# Molecular recognition of a DUF371 protein by a helical minibinder

Target, a DUF371 domain-containing protein from Natrialbaceae: MEEVIQARGHEHVSADHASTFEVTTDDYLTPAGDCILAIEADRSPADFDPGFVAACQNADATITVTIEADGYTESVSGHGHPDLELTNERSAVGRTSDYVDDRTIMVGAEFAAEGFDRDLVDALADGAEATVTIRVE

Starting binder, 76 residues: MSELLRLTREAINPVAIILDGVTYAIYEFERFVHHAKDPNSKEVKIAKEIIERLIKIKKKVTAFHRYLVEQEKALQ

Backbone model:
Amino acid sequence: MEEVIQARGHEHVSADHASTFEVTTDDYLTPAGDCILAIEADRSPADFDPGFVAACQNADATITVTIEADGYTESVSGHGHPDLELTNERSAVGRTSDYVDDRTIMVGAEFAAEGFDRDLVDALADGAEATVTIRVE
Amino acid sequence: MSELLRLTREAINPVAIILDGVTYAIYEFERFVHHAKDPNSKEVKIAKEIIERLIKIKKKVTAFHRYLVEQEKALQ
């Protein structure tokens, strides 16, 4: 099962954060947002199909986030959690920890923003359009 | 021996949670400042002071998180 988000990068994308990565509907980004990979997302977790949400609410589910921009791609895997809400209307957050809030789409992520391919990050920092695909298995 | 490894592993999660929470707070306080109707209000000055302190905490927490992750690898 998949959900697709269209977004874009921003000149302040750094992807330096050690514990999370994020895609947001916000139309701005400051340097402090070092977990944010893409802005102006056309969808948020609150927009996801109920069947997709239900599949994510399982600790045994494998969740994979793939970001593609300007010919570059990177994927990161983690897992679901029974307490996932997927009700946030603003942001989707992947976490290396097991913390859950209404933004959380993945826990136990193999890496955070700092682990994303630097060519992809550079493309996002140039403002490239981004396709974010969230897959649950 | 396994006690130190266990304590190290148990600390990584709370420190990662704090790191995210501080980052989120800085970002939201910067959003408040950016959208403030009066950029010289007392509320904006207070928010800027909080941002400055949170940035310092974030630096420490980031370094400690890295230390814990490296220590876990070394103890395995």

The site combines strand residues of the target, including Thr20 and Arg95, with loops bearing His17 to Ser19, Tyr28 to Ile36, Arg90, Ser97 to Tyr99, and Arg103. The binder lays helix 1 across this surface, from Asn13 to Arg31, while helix 2 contributes Lys58, His65 and Arg66.

All structures and outcomes are computed rather than measured, with each effect drawn from a comparison of predicted interfaces. Every variant is made from, and judged against, the parent sequence, meaning the best design up to that point.

## The middle of helix 1 and a remote site on helix 2

The variant L4I/D20Y is predicted to be neutral and is not retained. Binder position 4 makes no lasting contact with either side chain. At position 20, aspartate rests against target Thr20 and forms salt bridges with Arg95 and Arg103. Tyrosine instead covers the target's His17, Thr20, Val93 and Arg95 and hydrogen bonds to Arg103, so broader packing may offset the lost charge pairing.

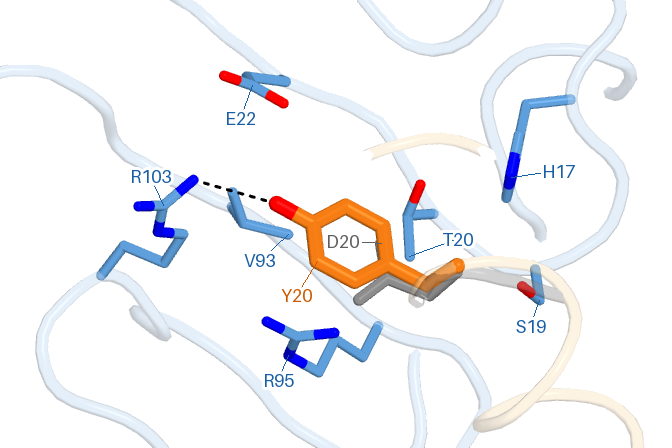
D20Y, with the old side chain in gray, the new one in orange and target residues, including His17, Thr20, Arg95 and Arg103, in blue. The close-ups each come from a single predicted structure, whose polar contacts are dashed; the description keeps to bonds found in a majority of the models.

With K42E, the modelled interaction is essentially unchanged, and the parent sequence stands. Neither lysine nor glutamate at this helix 2 position keeps contact with the target, which probably explains why a charge reversal matters so little.

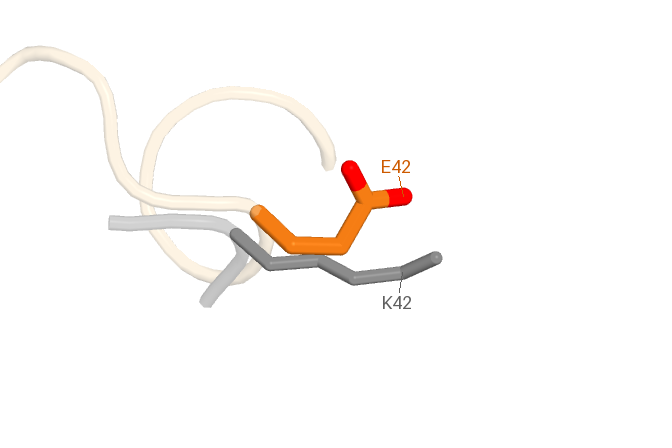
K42E, with no target residue near enough to be drawn.

D20Y alone scores level with the parent sequence and is set aside. The ring again trades the salt bridges for packing against target His17, Thr20, Val93 and Arg95. Elsewhere, binder His34 meets target Tyr28, while binder Asn13 loses its hydrogen bond to the backbone of target Asp98. Gains and losses appear to cancel.

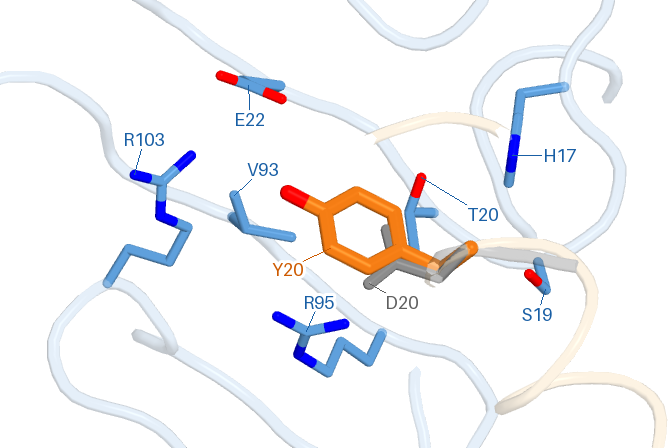
D20Y among target His17, Thr20, Glu22, Val93, Arg95 and Arg103.

## Helix 1 along the target's loops

Y27M/K45R is predicted to bind better and becomes the parent sequence. Binder Tyr27 lies against target Tyr28, Leu29, Gly33 and Ile36, with a hydrogen bond to the Tyr28 backbone. Methionine gives up that bond and settles against Gly33, Cys35 and Ile36. Around it, binder Glu30 and His34 gain packing with target Thr30 and Tyr28, and binder Lys58 bonds to the backbone of target Ala32, although binder Arg66 loses its salt bridge to target Glu114. A flexible, nonpolar side chain may let this loop sit more snugly. Position 45 is away from the target, so Met27 is the likelier cause, but the mutations are not tested separately.

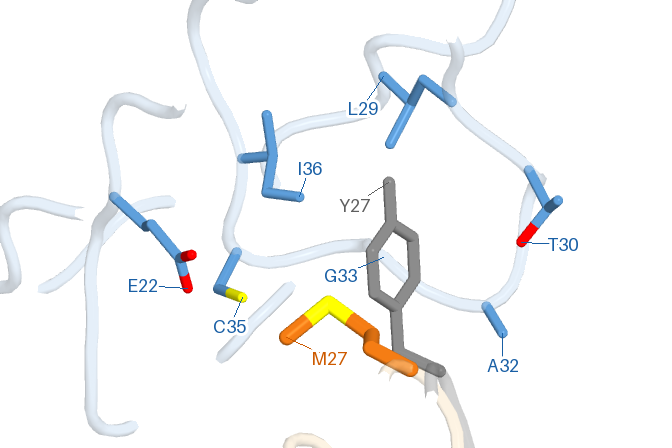
Y27M beside target Leu29, Gly33, Cys35 and Ile36.

The modelled interaction gets weaker with A16G/L19V, which is discarded. Binder Ala16 makes a backbone hydrogen bond to target Ser19, and binder Leu19 leans on target His17; their smaller replacements only graze these partners. Binder Asn13 also loses its hold on target Ser97 and Asp98. Glycine and valine both favor helices less than the residues they replace, so either could loosen this segment.

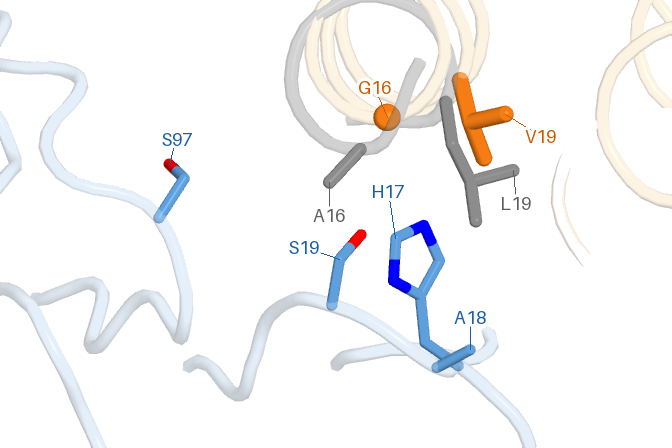
A16G and L19V opposite target His17, Ala18, Ser19 and Ser97.

L7K/M27R scores below the parent sequence and is dropped. Binder position 7 stays clear of the target. Arg27 forms salt bridges with target Glu22 and Asp26 and still touches Ile36, but it abandons Gly33 and Cys35 and brings positive charge near the target's Arg90. The new ion pairs may not repay the lost packing and added repulsion, though a contribution from L7K cannot be excluded.

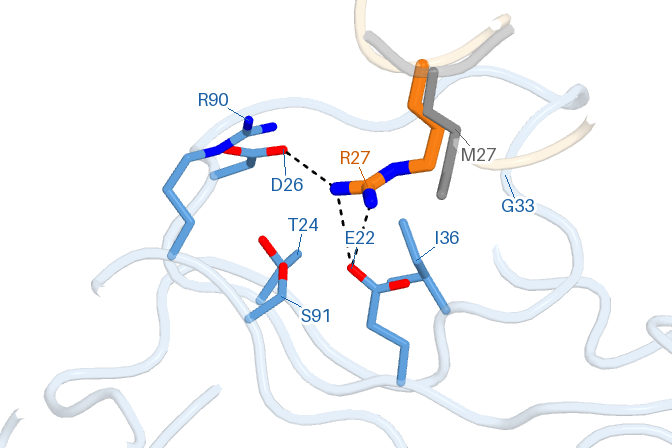
M27R with target Glu22, Asp26, Gly33, Ile36 and Arg90.

R31D is predicted to be deleterious, so arginine stays. Binder Arg31 pairs with target Asp26 and lies along Tyr28 and Arg90, despite sharing the latter's charge. Aspartate looks complementary, making a salt bridge to Arg90 and a hydrogen bond to Tyr28, yet it forfeits the packing and the Asp26 pairing. A short acidic side chain probably covers this patch too poorly.

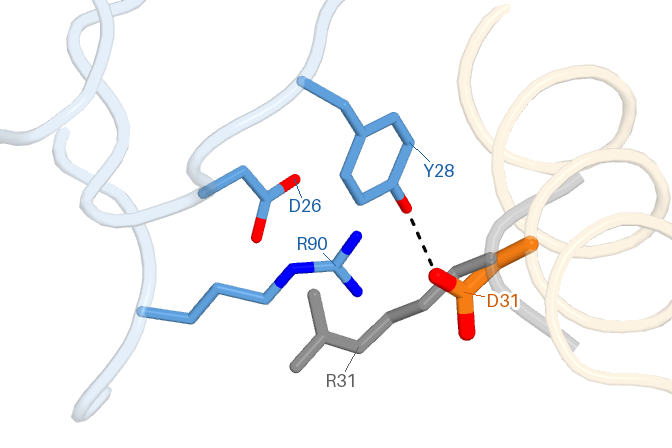
R31D facing target Asp26, Tyr28 and Arg90.

The variant T23I/R66E is predicted to bind worse and is not kept. Binder Thr23 both touches and hydrogen bonds to target His17, whereas isoleucine, lacking the hydroxyl, makes only glancing contact. Binder Asn13 also disengages from target Ser97 and Asp98. Position 66 has no stable partner before or after, which points toward T23I without isolating it.

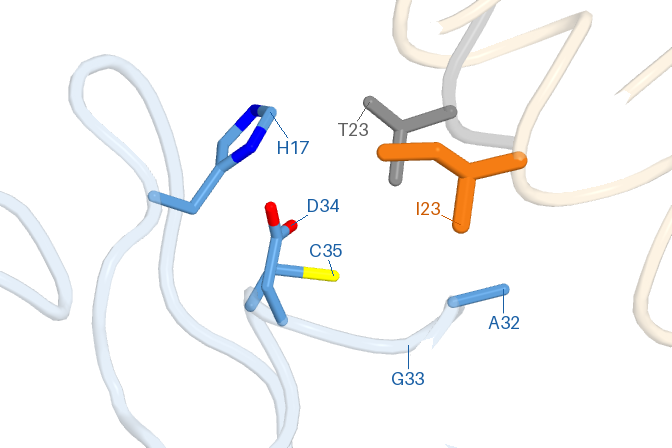
T23I near target His17, Ala32 and Asp34.

## Opposite the target's arginines

D20E weakens the modelled interaction and is rejected. Glutamate preserves the salt bridges to target Arg95 and Arg103 and the contact with Thr20, and adds packing against Arg95. Its longer reach, however, puts the carboxylate near target Asp101, and that repulsion may explain the cost of so conservative a mutation.

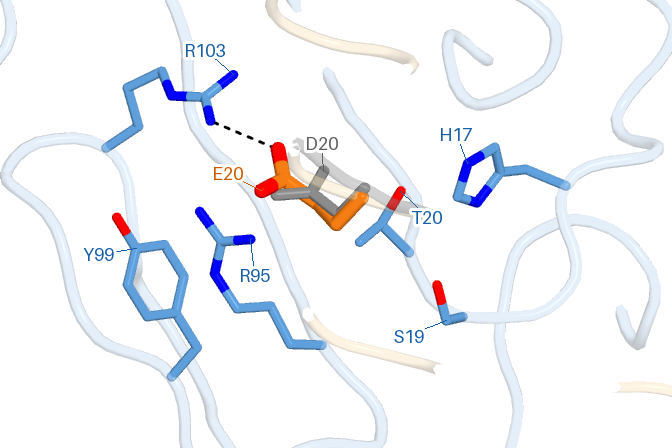
D20E with target Thr20, Arg95, Tyr99 and Arg103.

R31H is predicted to be neutral, leaving the parent sequence in place. Histidine loses the salt bridge to target Asp26 but still lies against Tyr28 and Arg90. Set beside R31D, this suggests that packing at binder position 31 matters more than any particular ion pair.

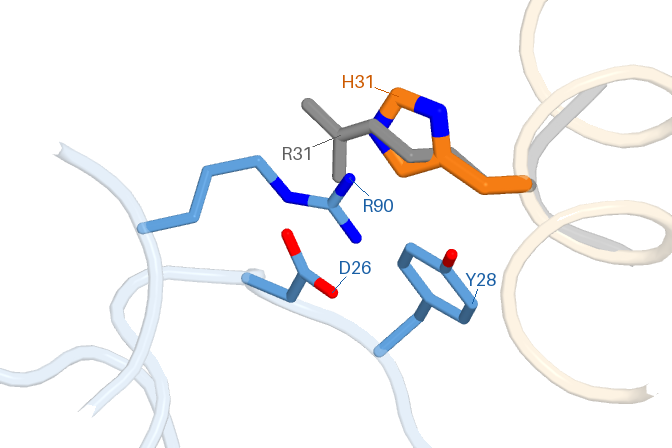
R31H facing target Asp26, Tyr28 and Arg90.

D20Y, now made in the Y27M/K45R background, scores far above the parent sequence and is carried forward. As before, the salt bridges give way to packing against target His17, Thr20, Val93 and Arg95, but here the tyrosine also hydrogen bonds to target Glu22. Replacing the bulky binder Tyr27, two helical turns away, may let the ring seat where its hydroxyl finds this partner. A mutation that is neutral in one background can be valuable in another.

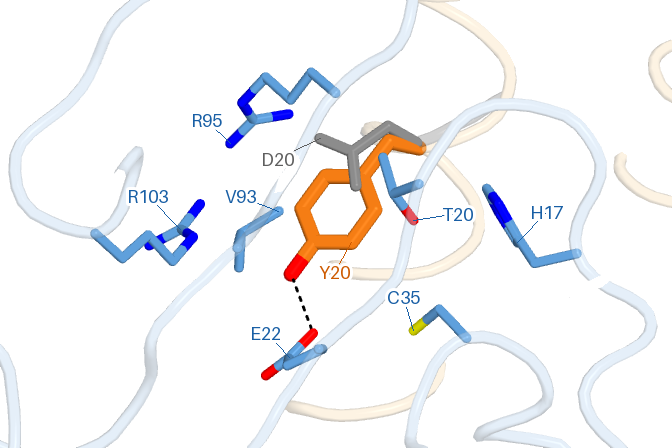
D20Y among target His17, Thr20, Glu22, Cys35, Val93 and Arg95.

## Binder positions 13 to 31 and Lys58

P14I is predicted to be beneficial and joins the parent sequence. Neither residue keeps contact with the target, so the contacts do not explain the gain. Proline lacks the amide hydrogen needed for helical hydrogen bonding, and replacing it plausibly steadies helix 1 beside the binder's Asn13, Ala16 and Ile17.

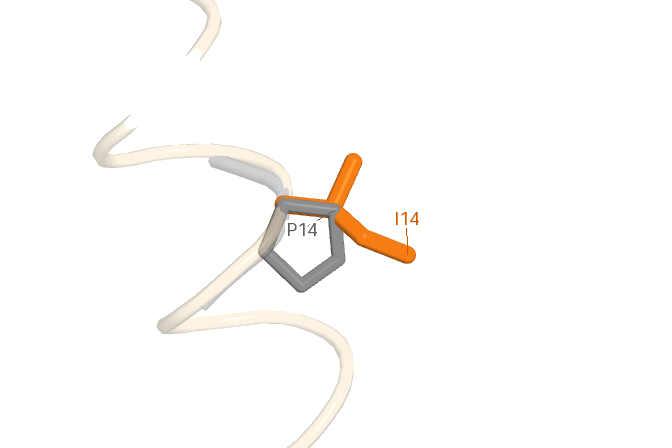
P14I, with no target residue within drawing range.

With Y20D/K58Q, the modelled interaction gets much weaker, and the variant is discarded. Aspartate recovers the salt bridges to target Arg95 and Arg103 but surrenders the ring's broad packing and its bond to Glu22. Binder Lys58 pairs with target Asp34 and bonds to the Ala32 backbone, while the uncharged glutamine scarcely reaches either. Hydrogen bonds from binder Thr23 to target His17 and from binder Tyr24 to target Arg103 also disappear. Both mutations may contribute.

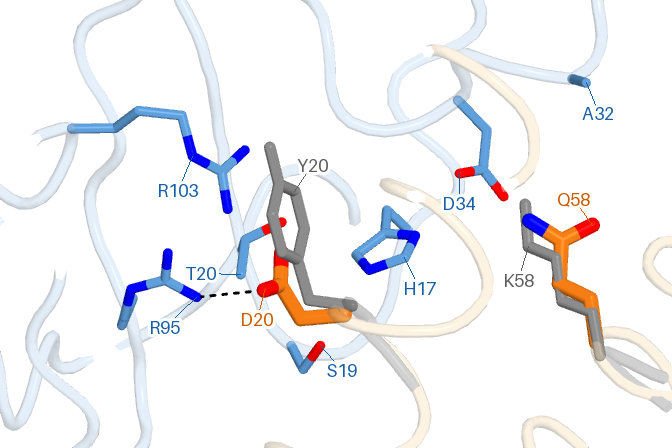
Y20D and K58Q with target Thr20, Ala32, Asp34, Arg95 and Arg103.

Y24L scores about the same as the parent sequence, which keeps its tyrosine. Leucine cannot hydrogen bond to target Arg103 but still rests against it, and binder Tyr20 now touches that arginine too. The hydroxyl at position 24 seems dispensable as long as Arg103 stays covered.

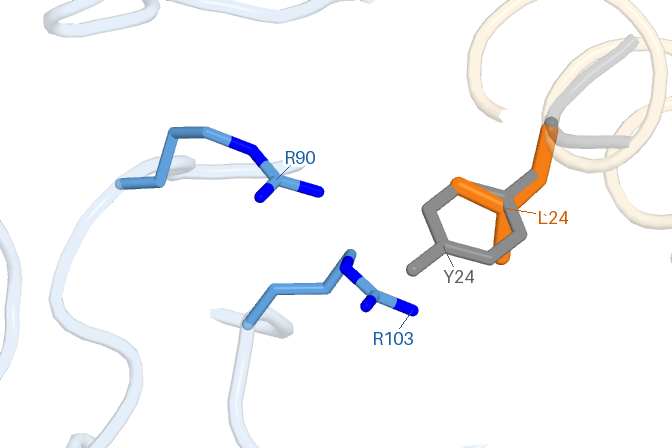
Y24L beside target Arg90 and Arg103.

N13E/Y20D is predicted to bind worse and is not adopted. Binder Glu13 retains asparagine's contact with target Ser97 and its bond to the Asp98 backbone, but the hydrogen bond to the Asp98 side chain gives way to a meeting of like charges. Position 20 again exchanges aromatic packing and the bond to target Glu22 for salt bridges, which obscures any effect of N13E itself.

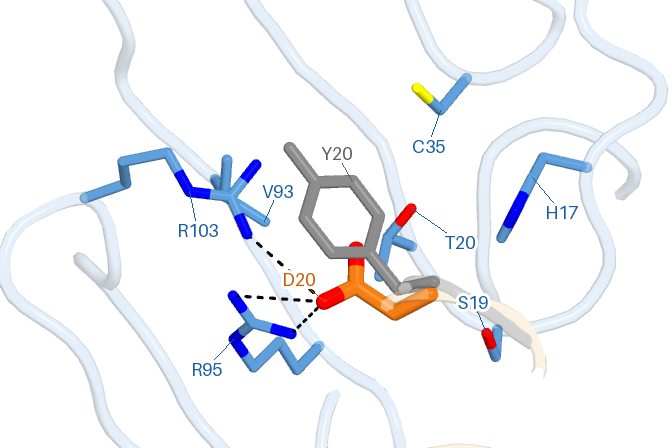
Y20D with target His17, Thr20, Cys35, Val93, Arg95 and Arg103.

The mutation I17T is predicted to be deleterious, and isoleucine remains. Binder Ile17 fits against target Ser97 and Tyr99. Threonine keeps the Tyr99 contact and hydrogen bonds to Ser97 instead of packing against it. Nonpolar bulk appears to be worth more here than a polar bond that must compete with water.

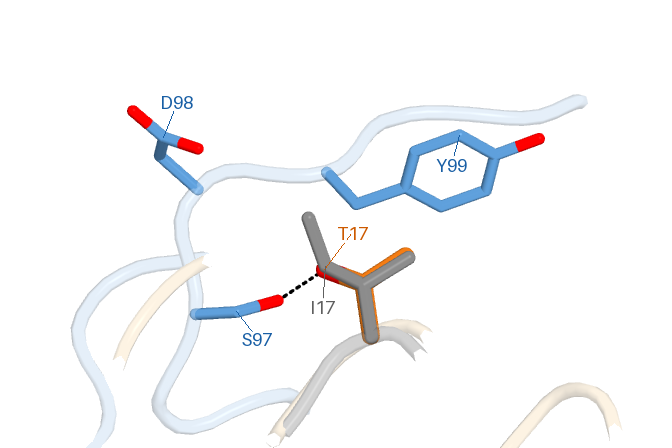
I17T against target Ser97, Asp98 and Tyr99.

A16L/R31S scores far below the parent sequence and is dropped. Binder Leu16 keeps the backbone bond to target Ser19 and adds packing with Ala18 and Ser19, yet binder Asn13 loses its contacts with target Ser97 and Asp98, as though the larger side chain wedged the helix away. Binder Ser31 lacks arginine's salt bridge to target Asp26 and hardly reaches Tyr28 or Arg90. The cost cannot be divided between the mutations.

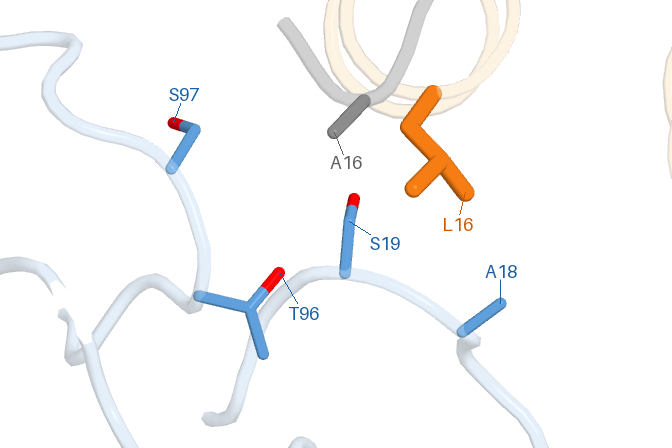
A16L near target Ala18, Ser19, Thr96 and Ser97.

Y20D alone makes the modelled interaction weaker, so tyrosine is retained. The restored salt bridges to target Arg95 and Arg103 apparently do not replace the ring's packing with His17, Cys35, Val93 and Arg95 or its bond to Glu22. Binder Tyr24 also loses its hydrogen bond to target Arg103. The decline is smaller than with Y20D/K58Q, suggesting that binder Lys58 makes a contribution of its own.

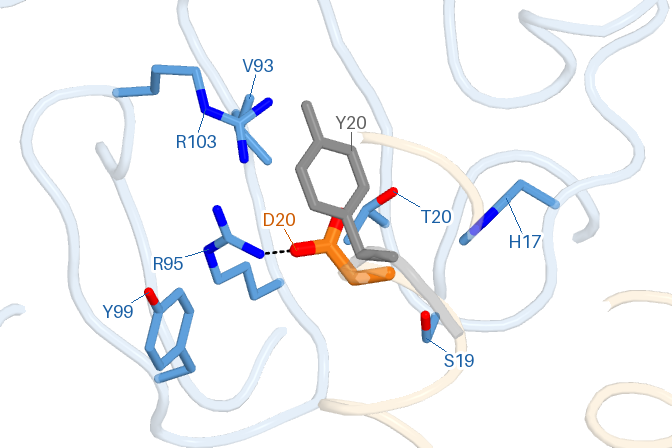
Y20D with target His17, Thr20, Val93, Arg95 and Arg103.

## The interface as a whole

The best design carries P14I/D20Y/Y27M/K45R. It is predicted to bind far better than the starting binder, and its interface is modelled with confidence.

Its sequence: MSELLRLTREAINIVAIILYGVTYAIMEFERFVHHAKDPNSKEVRIAKEIIERLIKIKKKVTAFHRYLVEQEKALQ

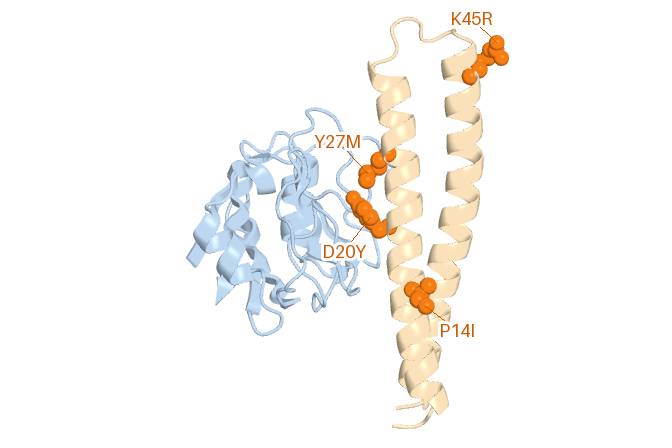
The whole complex, with the target in pale blue, the binder in pale orange and the side chains of P14I, D20Y, Y27M and K45R as orange spheres.

The predictions favor a binder whose first helix carries the interface, with isoleucine rather than proline at position 14. At its center, Tyr20 spreads over target His17, Thr20, Cys35, Val93 and Arg95 and bonds to Glu22. That advantage appears only in the background containing Met27, whose flexible, nonpolar chain meets target Gly33, Cys35 and Ile36.

Around this core, the models favor a hydrophobic residue at binder position 17 and side chains large enough to cover the target's arginines: tyrosine or leucine at 24, and arginine or histidine at 31. Less directly, paired mutations support keeping the binder's small Ala16, its Leu19 and Thr23 against target His17, and its positive Lys58 beside target Asp34. Binder Asn13 loses its grip on target Ser97 and Asp98 in several lower-scoring variants, so that contact also seems worth preserving.

The predictions argue against acids at binder positions 20 and 31 and threonine at 17, and more tentatively against arginine at 27 and glycine or leucine at 16. Although this target offers many charged partners, the models do not reward a salt bridge gained at the expense of close packing.